Nanobody replacements against ribosomal protein bS20

The surface in question is a largely helical face of small ribosomal subunit protein bS20 from Thermodesulfobacteriota, together with the loop at its C-terminus. It mixes small and hydrophobic side chains with polar and charged ones. The binder is a 113-residue nanobody. Every structure and outcome here is a computed prediction, untested by experiment.

Target sequence: MAYHKSALKRARQSKERRMRNMSSKSMAKTAVKAVVAAVEENKAPEAGEALKKAVSVLQKIAGKKVIHRKKASRKISRLTRRVNKLDSAKAAPAA

Starting binder: QVQLQESGGGLVQAGGSLRLSCAASGNDLRYSSTGWYRQAPGKEREFVAAIRRLEPPDYADSVKGRFTISRDNAKNTVYLQMNSLKPEDTAVYYCASSGGAYWGQGTQVTVSS

Structure prediction before any mutation:
């Protein structure tokens, strides 16, 4: 019966890993949505702060192999360019 | 509260060099565009240079090849290296970040003939 305990342990650990991965992906999705929302509302300071958080989350979950590093890098790059557009080319003031 | 502080202005003869600094507190310049603008007496404020994350710097045509913008992330500071200065570069120089949401107080640059 000892091997039955190790099978139960493996099942519990697999479930816990899946739940942690889903939580990590949910946090990344929330952080990305915050960037997009701030950009769509033309809120440059808020978009910059949201971008900082989204970069941190995406880099962290890529380091944990929840997502591929290349996917994280591509998403970071695309979000960054969107925030840069909001800050306007040549950093010209709105007035 | 975001604050930007310019420094490094002064009087310099034509052909000389100055380095301006824009030190920021309350935000992170890695995650916003930062630019330099200048305003001469009786003239409108004009764009000089900008630095953004993951993109090359941008410069006004009048300063290309003479001015270099850079950022020191550890100091949260943006620099403007101004070489081969001309009298027409005389102005108050301002830094701005986050799409013009935050501005410094300005630093005077005077280039004598």

Residues are numbered sequentially along each chain, with no antibody numbering scheme. Each design makes replacements in the incumbent, the best binder so far, and is compared with it. The first incumbent is the starting binder, which has no reliably predicted position on the target.

Design 1. S33E puts an acid in place of a CDR1 serine that has no dependable contacts. The replacement is predicted to leave the binder about as potent as before. The pose stays uncertain, so the glutamate cannot be assigned a partner, and it is not kept.

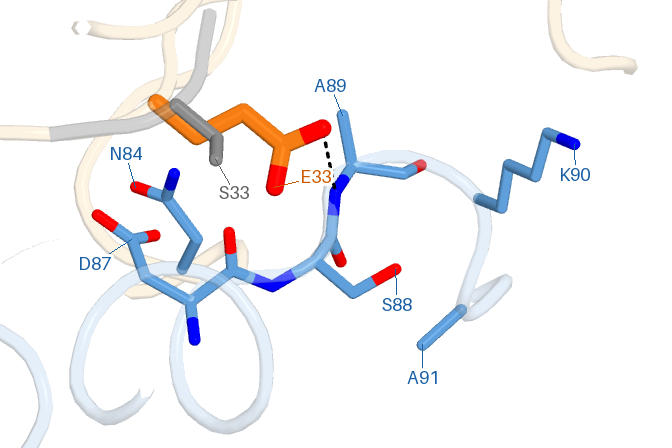
S33E near target N84, D87 and K90, with the old side chain in gray, the new one in orange and target residues in blue. In every panel, a dashed line is a polar contact in that particular model; the text follows the consensus of the predictions, so the two can differ.

Design 2. D58G removes an acidic CDR2 side chain, likewise without a known partner. Predicted affinity shows no real departure from the incumbent. Shedding the charge and freeing the backbone does not settle the pose, and D58 stays.

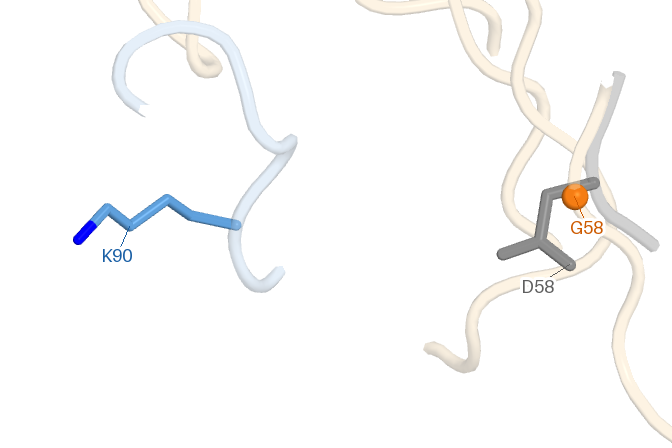
D58G, with target K90 drawn.

Design 3. T34S trims a methyl group from a CDR1 threonine whose contacts are undefined. With it, the binder appears in the model to bind about as tightly. The hydroxyl is conserved, the placement remains unresolved, and the incumbent stands.

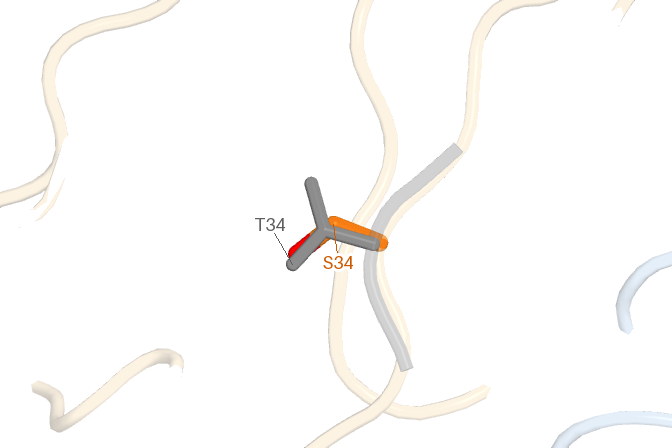
T34S, with no target residue close enough to draw.

Design 4. S33N, R52D and G99I alter all three CDRs, at positions with no established contacts. For predicted binding, the set is detrimental. No trustworthy pose emerges, so the charge reversal at binder position 52 cannot be separated from the added bulk at 33 and 99. All are dropped.

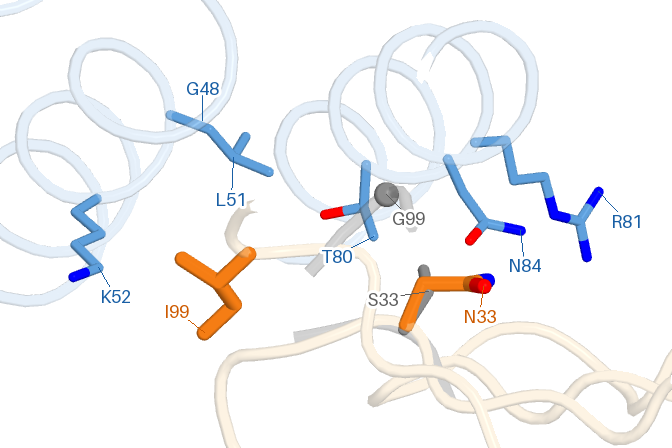
G99I and S33N near target L51, K52, T80 and N84, with the old binder laid onto the new pose.

Design 5. D28A and Y31F strip polar groups from CDR1, while S98N enlarges a CDR3 serine; none of the old residues has a defined partner. Together they render the binder less potent in the prediction. With the pose still unsettled, contacts offer no explanation, and the set is discarded.

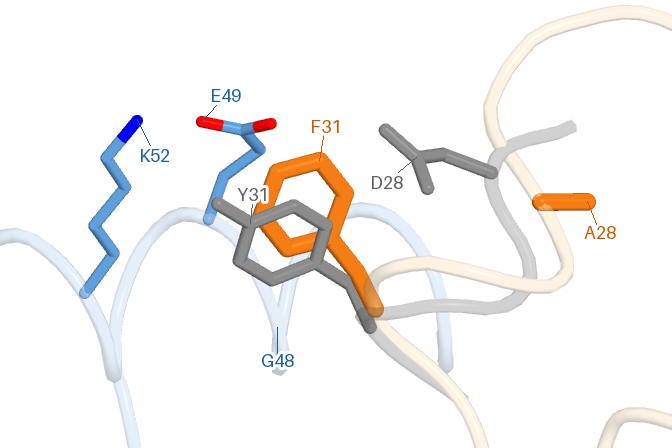
Y31F and D28A near target G48, E49 and K52, with the old binder laid onto the new pose.

Design 6. D28G, R52N and R53K remove a CDR1 acid and both CDR2 arginines, whose contacts are unknown. Computed affinity declines from the incumbent. Again there is no dependable complex to interpret, and nothing carries forward.

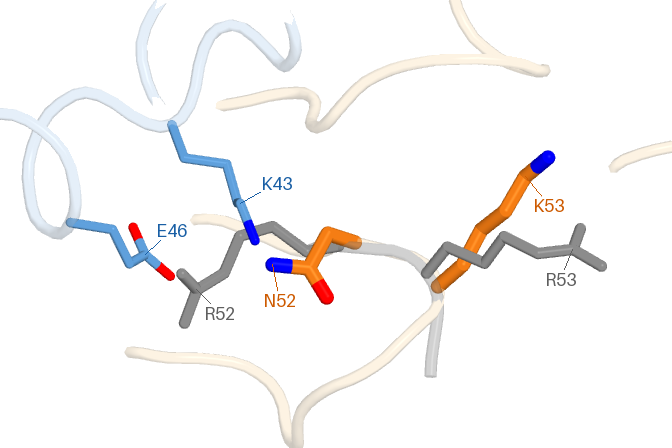
R53K and R52N near target K43 and E46, with the old binder laid onto the new pose.

Design 7. L54H exchanges a CDR2 leucine, so far without an assignable contact, for a polar ring. With L54H, the binder is predicted to bind less tightly. Lost hydrophobic surface could be responsible, but the pose is too uncertain to show it. Leucine stays.

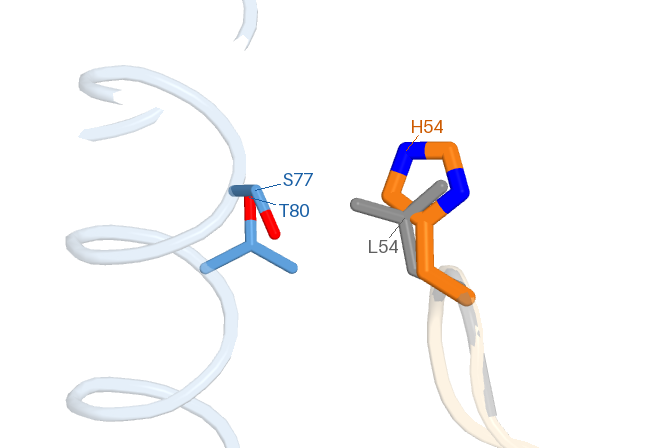
L54H near target S77 and T80.

Design 8. R53Y replaces a flexible, positively charged CDR2 side chain, which has no reliable contacts, with an aromatic one. For predicted binding it is strongly beneficial, and this design becomes the incumbent. A defined pose appears, in which Y53 lies against target T80 and hydrogen-bonds through its own backbone to target N84. Tyrosine probably offers this stretch of helix a better packing surface than arginine does, and losing a positive charge may help against so basic a protein.

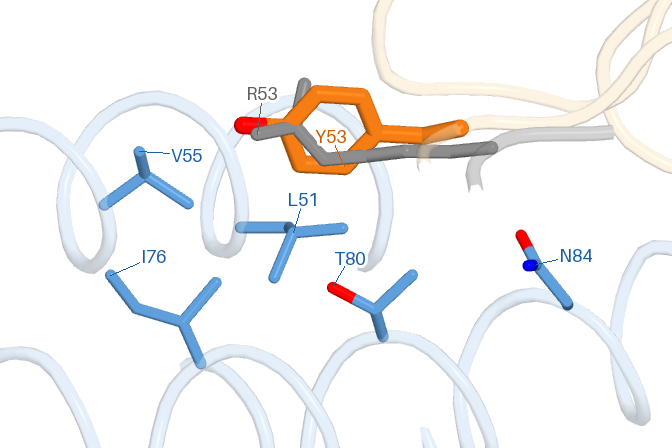
R53Y among target L51, V55, I76, T80 and N84.

Design 9. D28Y, Y53W and G99N enlarge three interface residues. In the incumbent, D28 forms a salt bridge with target K52, Y53 meets target T80 and N84, and the G99 backbone hydrogen-bonds to target D87. The combination renders the binder far less potent by prediction, and the defined pose is lost. A missing charge pair, an oversized ring or crowding in CDR3 could each contribute, but none is isolated. The incumbent is retained.

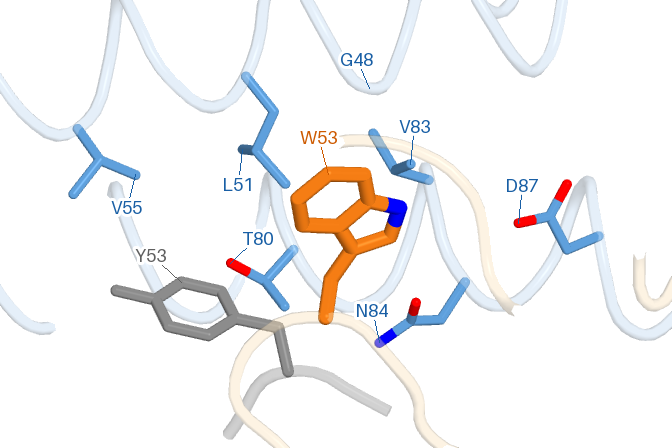
Y53W near target L51, V55, T80, V83 and N84.

Design 10. G100W adds a large ring at a CDR3 position with no persistent target contact. Predicted affinity is essentially level with the incumbent. W100 rests on target D87, and binder R52 gains a salt bridge to the same aspartate. Meanwhile the binder's S33 backbone loses its hydrogen bond to D87, and framework F47 leaves target K90. Gains and losses may simply cancel, and the replacement is not adopted.

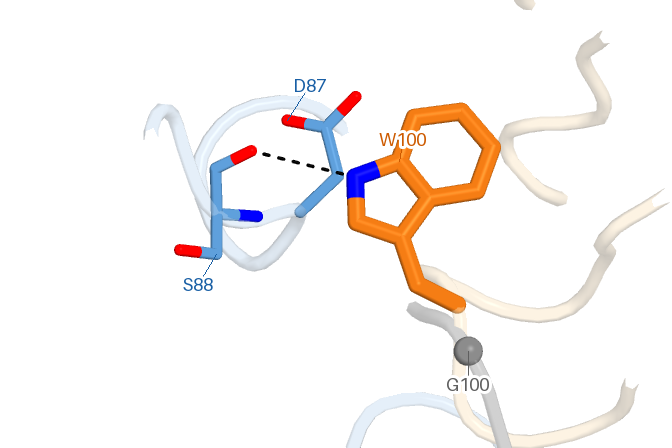
G100W beside target D87 and S88.

Design 11. G99Y replaces the CDR3 glycine whose backbone bonds to target D87. With G99Y, the modelled binder holds the target less tightly, so glycine stays. Yet Y99 packs against target A44, V83, L86 and D87 and hydrogen-bonds to N84, while binder R52 again pairs with D87. The backbone bonds from binder positions 99 and 33 to D87 both disappear. The loop may need glycine's small size or flexibility here; a broader contact patch does not guarantee a better prediction.

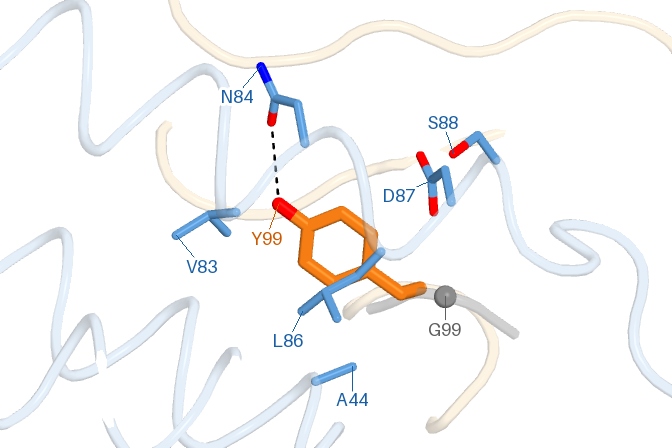
G99Y among target A44, V83, N84, L86 and D87.

Design 12. E55A shortens a CDR2 glutamate that packs against target N84 and hydrogen-bonds to it. For predicted binding, the replacement is roughly neutral. Alanine only grazes N84, and the bond from the binder's S33 backbone to target D87 is also lost. These interactions seem to contribute little net benefit, perhaps because water competes for the same polar groups. E55 remains.

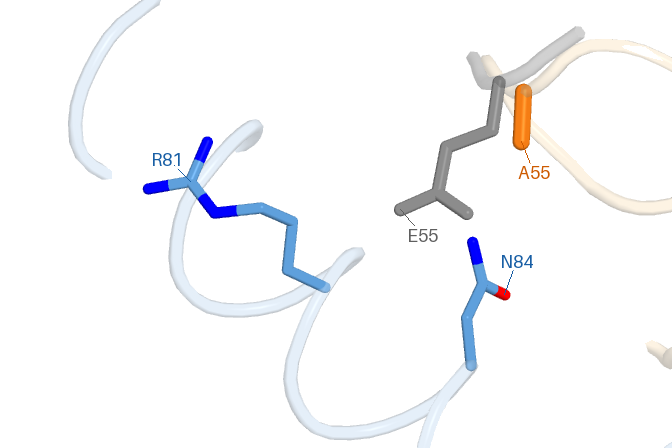
E55A near target R81 and N84.

Design 13. R52K changes a CDR2 residue resting on target N84, while S98G and A101P change two CDR3 residues resting on target P45. The three are predicted to render the binder much less potent and are rejected. The new lysine still meets N84, but G98 merely brushes target A44 and D87, and P101 has no lasting contact. Binder S33 and L54 lose their packing on target D87 and T80 respectively, although the D28 backbone gains a bond to target E49. Reshaping CDR3 plausibly unseats the binder from P45, but no single replacement can be blamed.

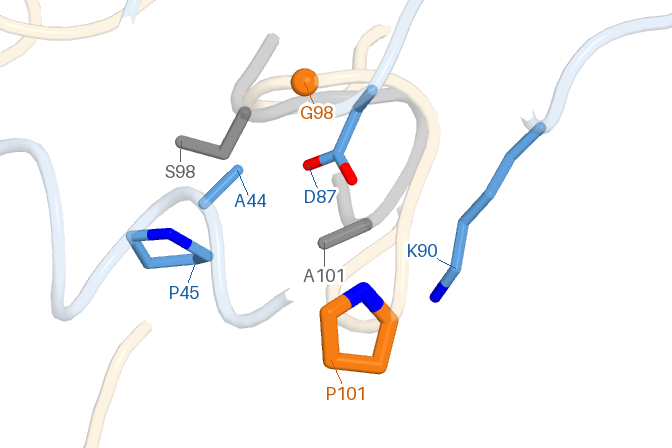
S98G and A101P near target A44, P45, D87 and K90.

Design 14. S32H enlarges a CDR1 serine that only skims target D87. Computed affinity improves on the incumbent, and the replacement carries forward alongside R53Y. H32 packs against target P45, G48 and E49 and hydrogen-bonds to E49, while binder Y31 gains contact with target L51. Histidine probably suits this spot because its flat ring can approach the helix where glycine leaves room, while a ring nitrogen serves the neighbouring acid.

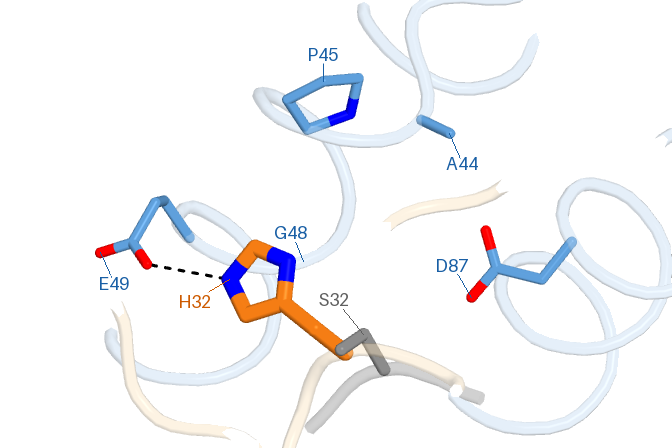
S32H beside target P45, G48 and E49.

Design 15. D58E lengthens a CDR2 acid, and G100W and A101Y add rings to CDR3. Of the old residues, only A101 has a steady contact, with target P45. With all three, the binder is expected to bind more tightly, and this design takes over as incumbent. E58 stays clear of the target, W100 packs on target A91 and hydrogen-bonds to the backbone of target D87, and Y101 covers P45. Aromatic rings often pack well on proline, which makes Y101 a plausible contributor. Credit belongs to the set, however: G100W alone was neutral before H32 was present, and the other two are not tested separately.

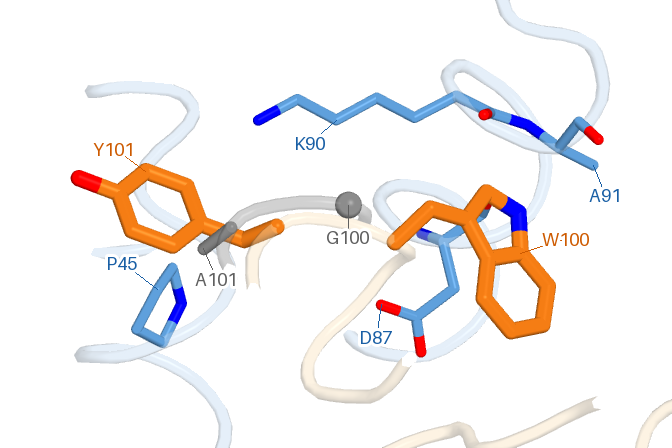
G100W and A101Y near target P45, D87, K90 and A91.

Design 16. D28G removes the CDR1 side chain that packs against target K52 and forms a salt bridge with it. For predicted binding, the replacement is severely detrimental. G28 makes only glancing contact with target E49, and new packing by binder N27 on E49 does not compensate. Since this is a lone replacement, it points to the charge pair as an anchor, though extra loop flexibility may add to the cost. D28 is kept.

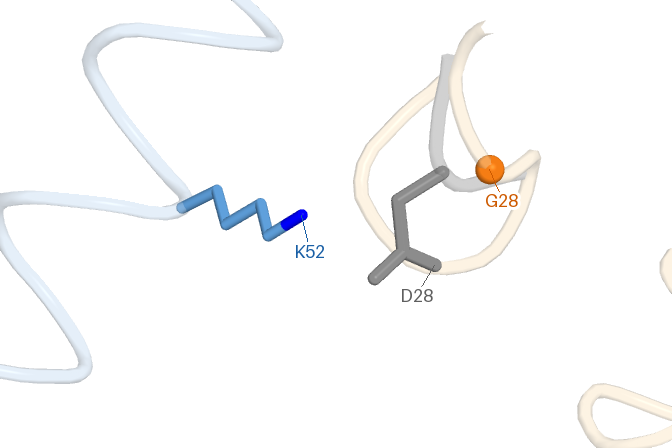
D28G, with target K52 drawn.

Design 17. Y31S, Y53H and Y101K replace a tyrosine in each CDR. Y31 covers target K52 and V55, Y53 meets target T80 and N84, and Y101 lies on target P45. The set renders the binder far less potent in the model, and its position on the target becomes uncertain. Smaller or charged side chains probably cannot reproduce the packing of these rings, although their separate shares are unknown. All three tyrosines stay.

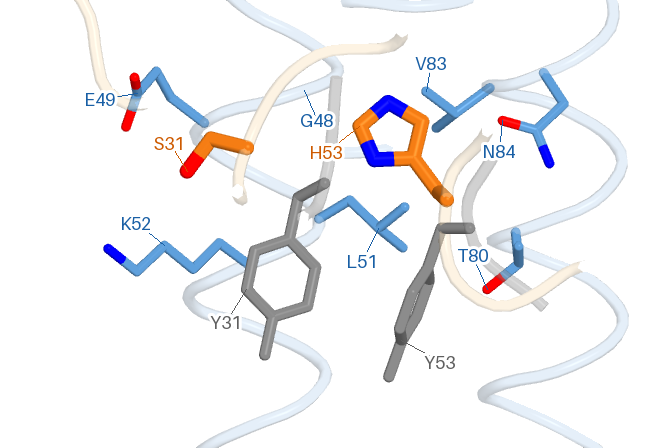
Y53H and Y31S near target L51, K52, T80 and N84.

Design 18. Y102G deletes another CDR3 ring that lies on target P45. Predicted affinity falls below that of the incumbent, which is retained. G102 just brushes target P93, and contacts shift elsewhere: binder S98 moves from P45 to D87, H32 stops packing on E49, and S33 loses its hydrogen bond to D87. New contacts from binder N27 to target E49 and from Y37 to the target's A89 backbone do not make up the difference. The ring likely helps hold the binder in register around P45.

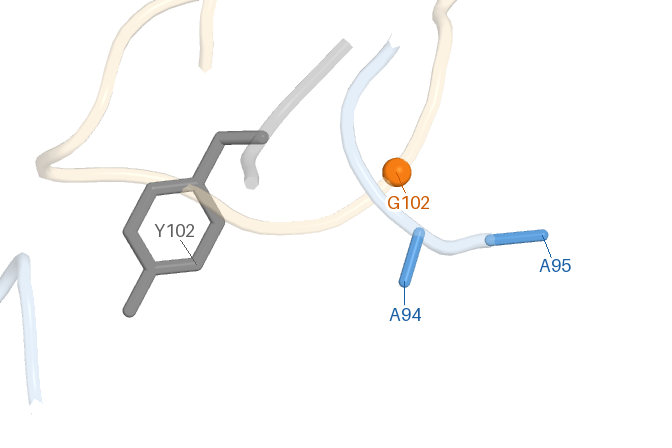
Y102G near target A94 and A95, with the old binder laid onto the new pose.

The best binder overall is design 15, which carries S32H, R53Y, D58E, G100W and A101Y. It has a confidently modelled interface and is predicted to bind far better than the starting binder.

Final binder: QVQLQESGGGLVQAGGSLRLSCAASGNDLRYHSTGWYRQAPGKEREFVAAIRYLEPPEYADSVKGRFTISRDNAKNTVYLQMNSLKPEDTAVYYCASSGWYYWGQGTQVTVSS

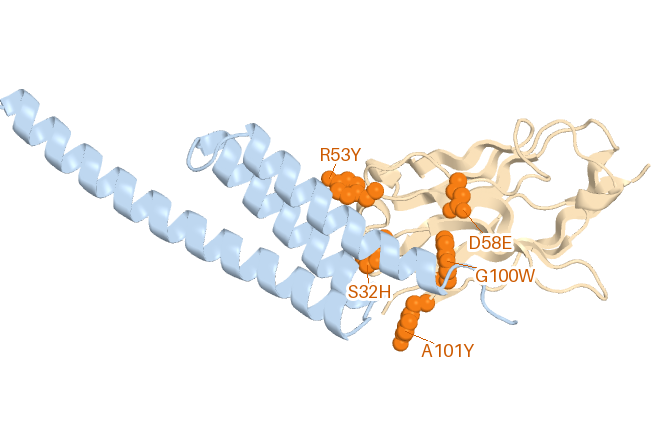
The final complex, with the target in pale blue, the binder in pale orange and side chains that differ from the start as orange spheres.

The predictions favor a binder that spans two helical patches, one from target P45 to V55 and the other from T80 to D87. On the first, they favor aspartate at binder position 28 to pair with target K52, histidine at 32 to meet G48 and E49, and tyrosine at 102 to cover P45. On the second, they favor tyrosine at binder position 53 against target T80, with L54 alongside. Single replacements support each of these choices, though the leucine is tested only before a pose is defined.

Binder Y31 on target K52 and V55, W100 on A91 and Y101 on P45 extend the aromatic packing, but their support comes from grouped replacements. Binder S33 supplies hydrogen bonds to target N84 and D87, whereas the bond from E55 to N84 appears dispensable. Framework Y37, R45 and W103 meet the target's C-terminal loop, and their importance is untested.

The predictions argue against removing the acid at binder position 28, stripping the interface tyrosines, putting a bulky residue at 99, or pairing glycine at 98 with proline at 101, a combination tested only alongside R52K. They favor rings that fit particular spots, backed by a well-placed charge pair, over contact area added for its own sake.